Single edits to a minibinder against a DUF86 domain-containing protein

The target was a bacterial DUF86 domain-containing protein: MSENSFLAKIDFILEMIENIELIVNRHKGIVETLEDIEGQMAVLMAISQIGETLKKLDDTLIEEYDLKEDKEGAYYTRNYIVHDYEGVDLGFIENILREYLPNLKNKILKIKSDF

The starting design was an 81-residue minibinder: MMTKREEYQAAYRELQEIKRRSVPAFAAALARFIDEEGLPPESADTLRRIAERLSRGTGSHLLVFVLAALLAAANEEEDDD

Modelled complex:
């Protein structure tokens, strides 16, 4: 039961990452996506969902897969987006997409390969 | 009259200038800032762990979360009341 719940959350996180990639590819770039209001809102929602879902992961598995900073940082990012969605620093979001998200995806794929 | 959010965003930009010279210098400056600023414990703990990873050269992907954690600290002061 908790293993199935964990894998469902992992699959959901991967789906959100892949959705972001699809949206970015459709807009032909991260900056182009964030300049389009529909692309921006979709990306921000997906990032927020990732943070919420990481927060719900079992703490034992967080430590096993070195996800503690991911859980904390992504949830802080979600709180920022929710509290001030009109004032969100798009350069900050660009850095999440460009520098952070590939590392998370690699960790998620490794987790899936172990189950 | 700066809000805590604006204050921490400004501090983060100053830390970023230090990072241009050296990531280890950024990590040391961040650690000093955490000690001096009296941040909420959870945000401070998160930032210290990021600073430690950066000082070892293993946490470059976590740099964006320094700002996120500072903004979270600012929001906790507003939301806890």
């Amino acid at each position: 039961m908790s293993e199935n719940s964990f894998l469902a959350k992992i699959d959901f996180i991967l789906e959100m990452i892949e959705n972001i990639e699809l949206i970015v590819n459709r807009h032909k770039g991260i900056v182009e996506t964030l300049e389009d209001i529909e692309g921006q809102m979709a990306v921000l929602m997906a990032i927020s969902q990732i943070g919420e879902t990481l927060k719900k992961l079992d703490d034992t598995l967080i430590e096993e897969y070195d996800l503690k900073e991911d859980k904390e940082g992504a949830y802080y990012t979600r709180n920022y987006i929710v509290h001030d969605y009109e004032g969100v620093d798009l350069g900050f979001i660009e850095n999440i997409l460009r520098e952070y998200l590939p590392n998370l995806k690699n960790k998620i794929l490794k987790i899936k390969s172990d189950f | 009259m700066m809000t805590k959010r604006e204050e921490y965003q400004a501090a983060y930009r100053e830390l970023q200038e230090i990072k241009r010279r050296s990531v280890p210098a950024f990590a040391a400056a961040l650690a000093r800032f955490i000690d001096e600023e009296g941040l909420p414990p959870e945000s401070a703990d998160t930032l210290r762990r990021i600073a430690e990873r950066l000082s070892r050269g293993t946490g470059s992907h976590l740099l964006v979360f320094v700002l996120a954690a500072l903004l979270a600290a600012a929001n906790e002061e507003e939301d806890d009341d």

All structures and binding effects described here are computed predictions, and none was measured in an experiment.

Carrying Ala68Arg, the binder was predicted to bind worse than the starting design, which remained the template, the best design so far. Ala68, in the binder's fourth helix, had rested against the target's Tyr76 and Phe92. With arginine there, the complex could not be modelled reliably. A long, charged side chain probably did not fit where a methyl group had met aromatic rings.

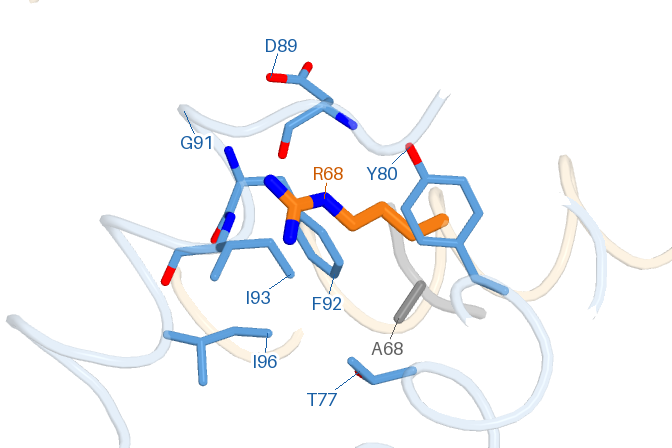
Ala68Arg laid onto the template's pose, with the old side chain in gray, the new one in orange and target residues, including Thr77, Tyr80 and Phe92, in blue. Here and below, any dashes link polar atoms that lie close in one sampled model; the text follows the consensus of the predictions, so the two can differ.

With the template as the baseline, Phe65Leu lowered predicted affinity for the target. Phe65, also in the fourth helix, had lain against the target's Gly73, Ala74 and Tyr100, while the leucine variant had no dependable placement. Glycine and alanine leave a shallow patch on a helix, which a flat ring may cover better than a branched side chain.

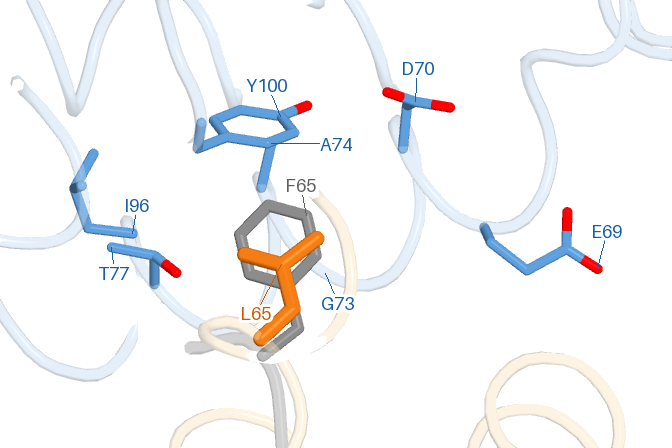
Phe65Leu, with target residues including Gly73, Ala74 and Tyr100.

The next step put Arg5Tyr in the binder's first helix, and computed affinity roughly matched the template's. Arginine had formed a salt bridge with the target's Asp84. Tyrosine hydrogen-bonded to the same aspartate and leaned on the target's Tyr80, apparently an even trade. The template kept Arg5.

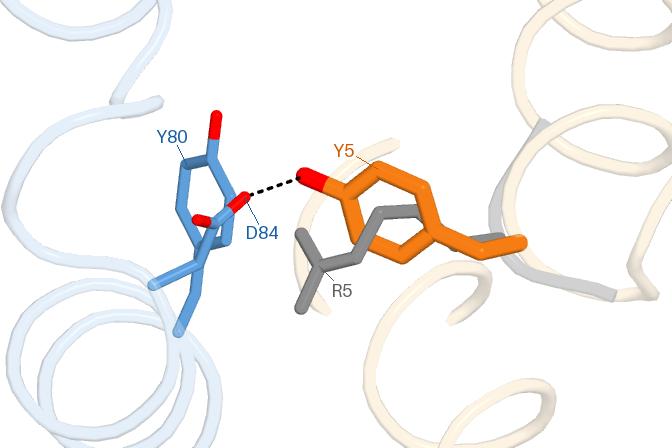
Arg5Tyr, with the target's Tyr80 and Asp84.

Carrying Leu67Tyr, the binder was predicted to bind far better than the template. In the fourth helix, leucine had touched only the target's Phe92. Tyrosine kept that contact and reached Asp89 in a target loop, packing against it and forming a hydrogen bond. A ring tipped with a hydroxyl seemed well suited to a spot with both aromatic and acidic neighbours. This variant became the template.

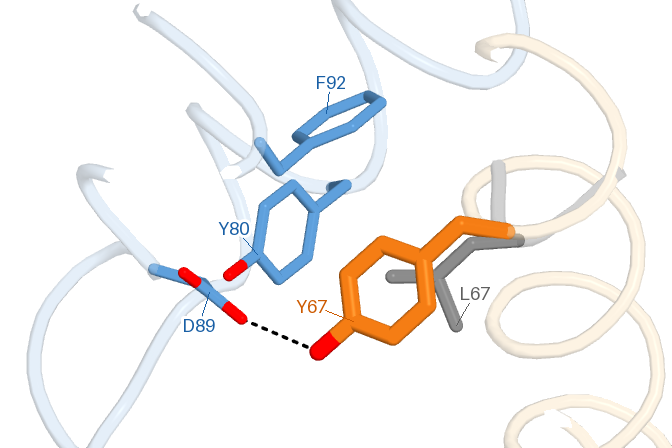
Leu67Tyr, with the target's Tyr80, Asp89 and Phe92.

Against that new baseline, Tyr67Gln lowered predicted affinity. Glutamine still met the target's Phe92 but lost both the packing and the hydrogen bond with Asp89. Since glutamine can also donate hydrogen bonds, polarity alone was apparently not enough, and the reach and rigidity of tyrosine probably mattered. Tyr67 stayed.

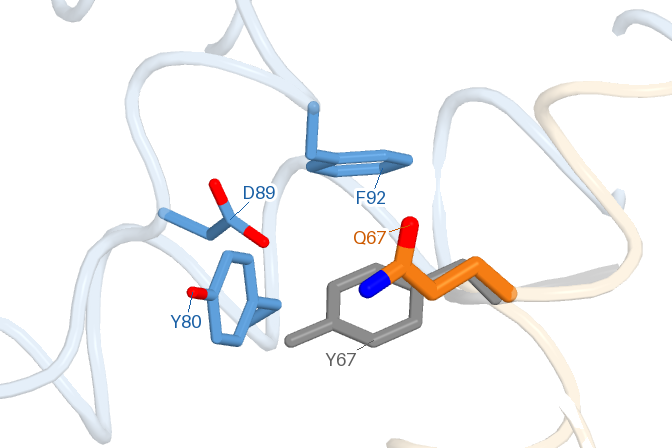
Tyr67Gln, with the target's Tyr80, Asp89 and Phe92.

Leu71Met came next, one turn along the fourth helix, and modelled affinity increased relative to the template. Both side chains packed against the target's Tyr80, but with methionine present, the binder's Tyr67 met that ring too. The flexible, unbranched methionine may have let these residues settle together more closely. The edit was carried forward.

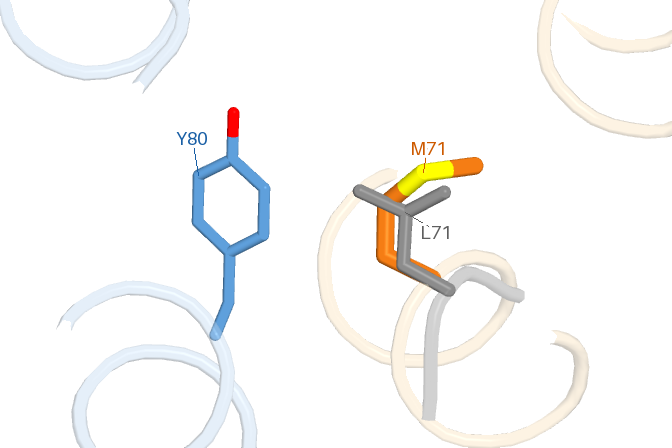
Leu71Met, with the target's Tyr80.

With Ala27Gly in its second helix, the binder was predicted to bind far worse than the template. Neither residue made a lasting contact with the target. A hydrogen bond from the binder's Thr46 to the target's Tyr76 disappeared, but the contacts did little to explain so large a drop. Glycine tends to destabilize helices, so the cost may have been to the binder's own fold. Ala27 was retained.

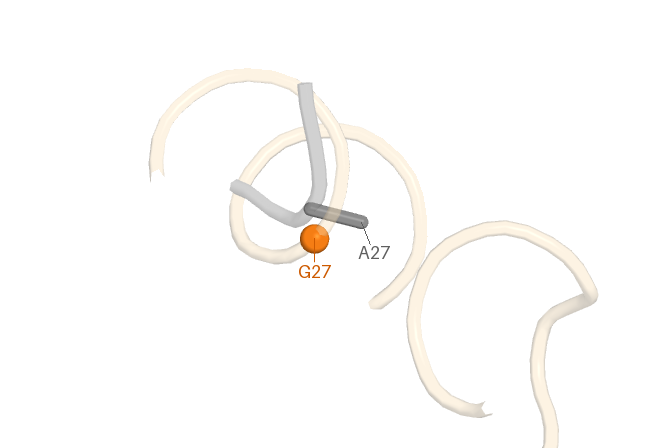
Ala27Gly, with no target residue near enough to be drawn.

Compared with the template, Leu62Ala sharply lowered computed affinity and was set aside. Leu62, in the fourth helix, had packed against the target's Glu69, which alanine only grazed. Elsewhere, the binder's Glu42 lost a backbone hydrogen bond to the target's Tyr76, its Thr46 a hydrogen bond to Glu72, and its Arg49 the packing against Lys68. Leucine's bulk probably helped seat this whole side of the interface.

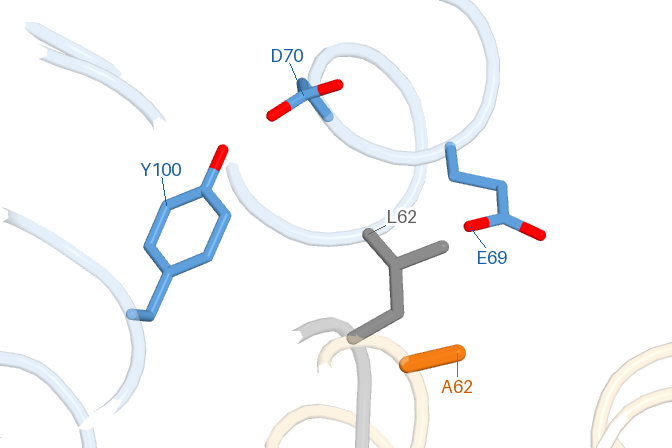
Leu62Ala, with the target's Glu69, Asp70 and Tyr100.

Phe65Leu was then tried on the template containing Leu67Tyr + Leu71Met, and predicted affinity decreased steeply. Leucine reached the target's Gly73 and Tyr100 but missed Ala74, which phenylalanine had also covered. This supported the idea that the patch called for the breadth of a ring, and Phe65 stayed.

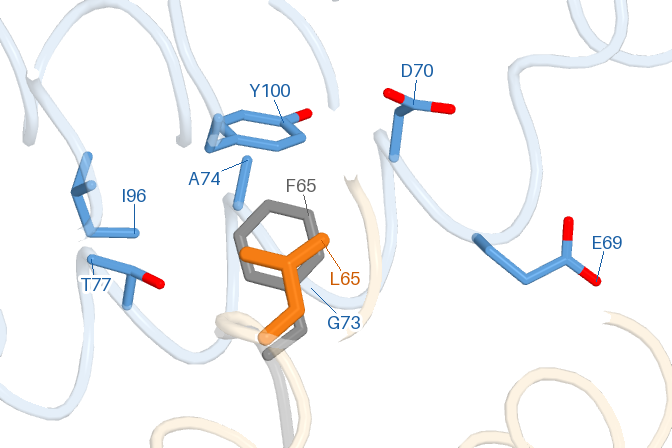
Phe65Leu, with target residues including Gly73, Ala74, Thr77 and Tyr100.

Carrying Arg49Leu in its third helix, the binder was expected to bind far worse than the template. Arginine had formed salt bridges with the target's Glu69 and Glu72, despite lying near the positive Lys68. Leucine preserved the packing on Lys68 and Glu69 but gave up the bridges, and the binder's Thr46 lost its hydrogen bonds to the target's Glu72 and Tyr76. Attraction to the glutamates seemed to outweigh any repulsion from the lysine. The edit was dropped.

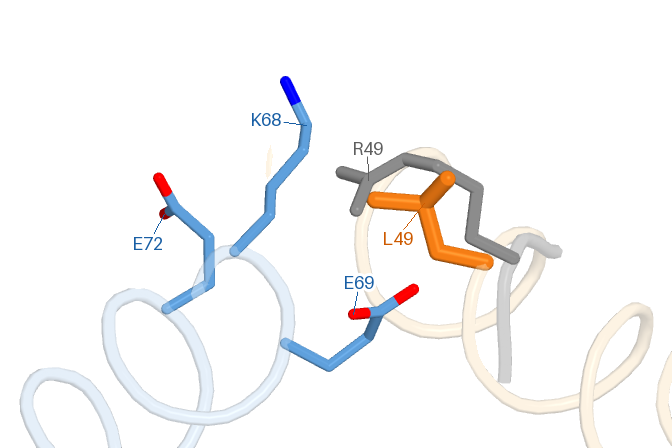
Arg49Leu, with the target's Lys68, Glu69 and Glu72.

With the template as the baseline, His61Trp lowered modelled affinity and was not kept. Like histidine at this fourth-helix position, tryptophan packed against the target's Tyr100 and Asn103 and hydrogen-bonded to Asn103, so the local contacts did not explain the result. The binder's Arg49 did lose its packing on the target's Glu69, perhaps because the larger ring shifted the binder.

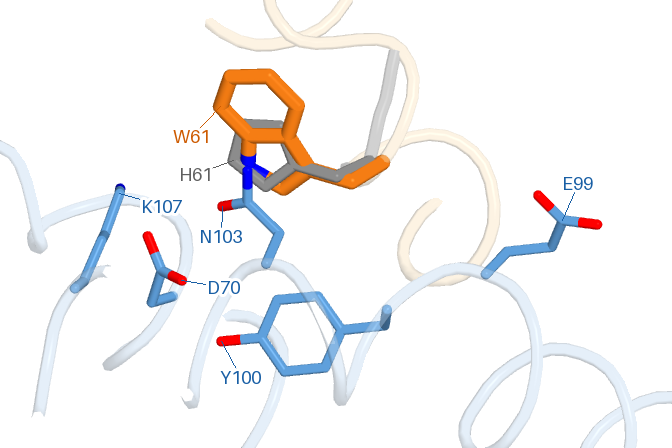
His61Trp, with target residues including Glu99, Tyr100 and Asn103.

The next step placed Ala72Phe in the fourth helix, and predicted affinity stayed about level with the template's. Alanine had touched the target's Tyr76, and phenylalanine extended to Tyr75 and Asn79 as well. Meanwhile, the binder's Phe65 and Ala68 lost touch with the target's Ala74 and Thr77, respectively. The gains and losses may have cancelled, and the template kept Ala72.

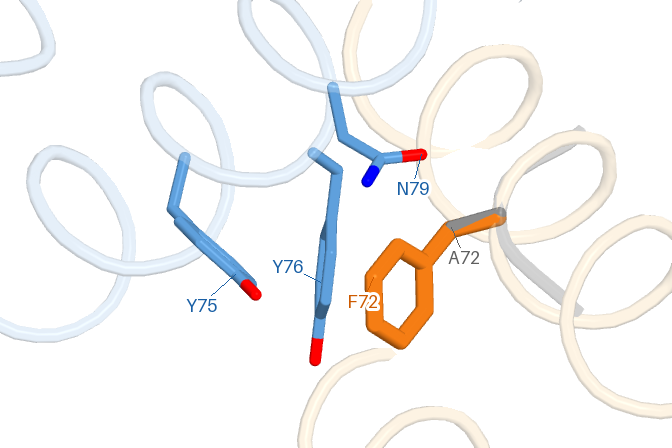
Ala72Phe, with the target's Tyr75, Tyr76 and Asn79.

Carrying His61Phe, the binder was predicted to bind worse than the template. Phenylalanine still lay against the target's Tyr100 and Asn103 but had no polar group for the hydrogen bond, and the binder's Arg49 again lost its packing on the target's Glu69. Tryptophan had kept that bond and also fallen short, so histidine's compact size probably counted alongside its polarity. His61 stayed.

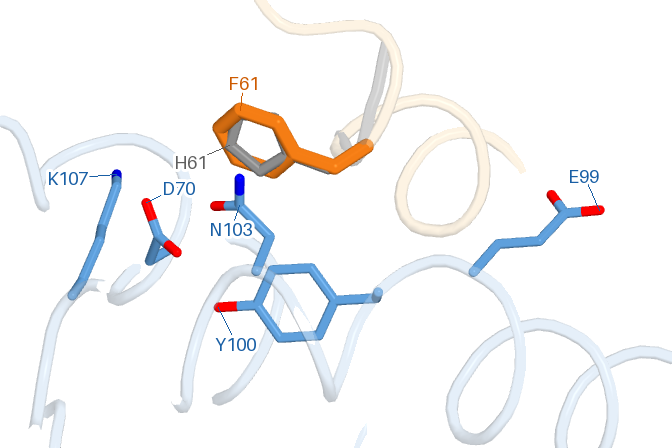
His61Phe, with target residues including Glu99, Tyr100 and Asn103.

Relative to the template, Phe65Asp greatly lowered computed affinity and was discarded. No trustworthy bound arrangement emerged, so the new contacts were unknown. Aspartate removed the ring that had covered the target's Gly73, Ala74 and Tyr100, and burying a negative charge on that largely nonpolar patch would probably have been costly.

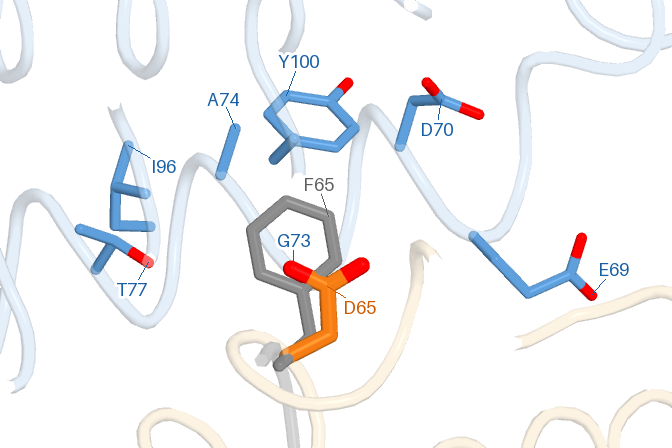
Phe65Asp laid onto the template's pose, with target residues including Asp70, Gly73, Ala74 and Tyr100.

Val64Asn followed in the fourth helix, and predicted affinity fell far below the template's. Valine had nestled against the target's Phe92, Asn95 and Ile96. Asparagine touched Asn95 and Tyr100 but left the hydrophobic Phe92 and Ile96, and the binder's Thr46 lost its hydrogen bond to the target's Tyr76. A polar amide was likely a poor partner for that greasy surface. Val64 was retained.

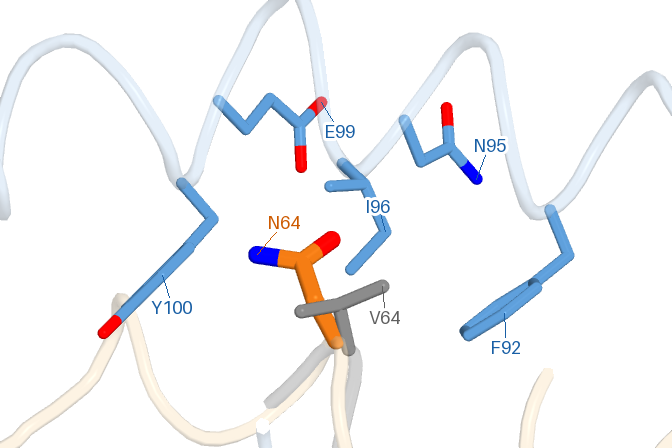
Val64Asn, with target residues including Phe92, Asn95, Ile96 and Tyr100.

With Ala69Lys, the binder was expected to bind far worse than the template, which stayed unchanged. Ala69, in the fourth helix, had sat against the target's Tyr76, and the lysine variant could not be positioned with confidence. As at neighbouring position 68, the two proteins probably came too close to admit a long, charged side chain.

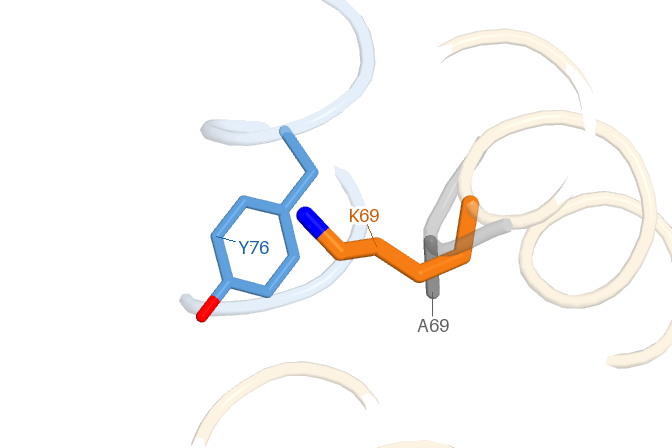
Ala69Lys, with the target's Tyr76.

With the current template as the baseline, a repeat of Arg5Tyr lowered predicted affinity. The salt bridge to the target's Asp84 was lost again, but this time tyrosine merely brushed the aspartate, without the earlier hydrogen bond or packing on the target's Tyr80. The loss apparently went uncompensated, showing how an edit that was neutral in one background could be costly in another. Arg5 stayed.

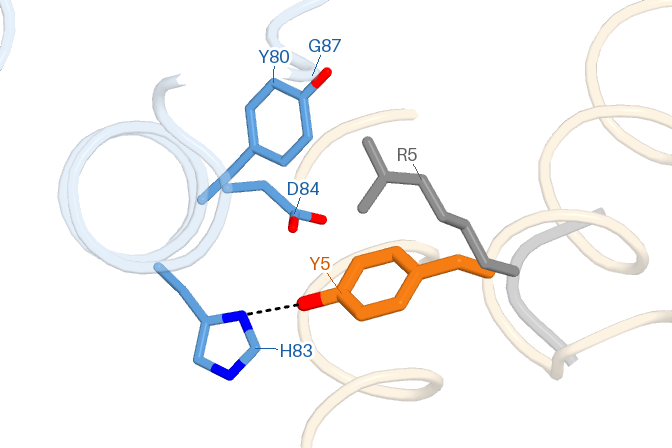
Arg5Tyr, with the target's Tyr80, His83, Asp84 and Gly87.

The next step put Ser43Pro in the third helix, and modelled affinity increased relative to the template. Serine and proline both made only glancing contact with the target's Tyr76, so the interface offered no explanation. Proline restricts the backbone and can suit the beginning of a helix, so it may have steadied the binder's local shape. The edit joined the template.

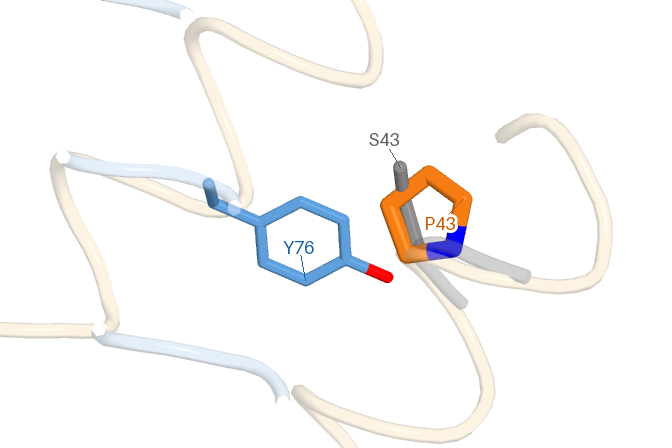
Ser43Pro, with the target's Tyr76.

Carrying Phe26Ala, the binder was predicted to bind better than the template, and the edit was kept. Neither side chain at this second-helix position engaged the target consistently, yet contacts changed elsewhere. The binder's Tyr12 and Tyr67 gained hydrogen bonds to the target's Asn95 and Tyr80, respectively, and its Lys19 formed a salt bridge with Glu99. In exchange, the binder lost the hydrogen bond from its Thr46 to Tyr76, the salt bridge from its Arg49 to Glu69 and the packing of its Val64 on Tyr100. Removing a bulky ring may have let the helices resettle, bringing the first closer to the target.

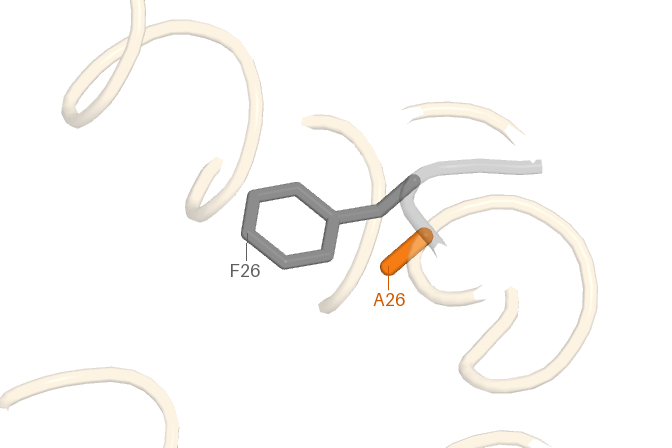
Phe26Ala, with no target residue near enough to be drawn.

The best design overall carried Phe26Ala + Ser43Pro + Leu67Tyr + Leu71Met. It was predicted to bind far better than the start, with a confidently modelled interface.

Its sequence was: MMTKREEYQAAYRELQEIKRRSVPAAAAALARFIDEEGLPPEPADTLRRIAERLSRGTGSHLLVFVYAALMAAANEEEDDD

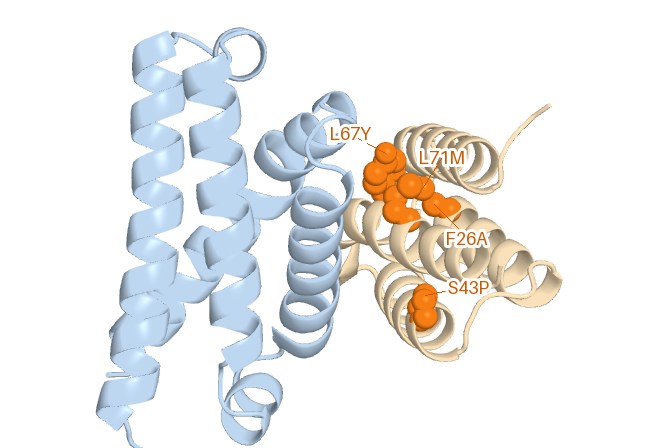
The whole final complex, with the target in pale blue, the binder in pale orange and the side chains that differ from the start as orange spheres.

Against this target, the predictions favored an interface built around the binder's fourth helix. That helix did best with a broad aromatic ring at position 65 over the target's Gly73 and Ala74, leucine's bulk at 62, and a nonpolar valine at 64 beside the target's Ile96. Tyrosine at 67, reaching the target's Asp89 and Phe92, gave the largest predicted gain. Methionine was favored at 71 against the target's Tyr80, and a compact, hydrogen-bonding histidine at 61 against its Asn103. Alanine suited binder positions 68 and 69, while 72 accepted a ring without benefit.

Around that core, the predictions favored positive charges facing the target's acidic residues: the binder's Arg49 by Glu72 and, less decisively, its Arg5 by Asp84. The binder's Arg53 and Lys19 also formed salt bridges, though neither was edited. Away from the main contacts, the preferred binder residues were proline at 43 and alanine at 26 and 27. The changes to avoid were long, charged side chains at 68 or 69, leucine or aspartate at 65, a polar amide at 64 or 67, a shortened side chain at 62, larger rings at 61, loss of the charge at 49 and glycine at 27.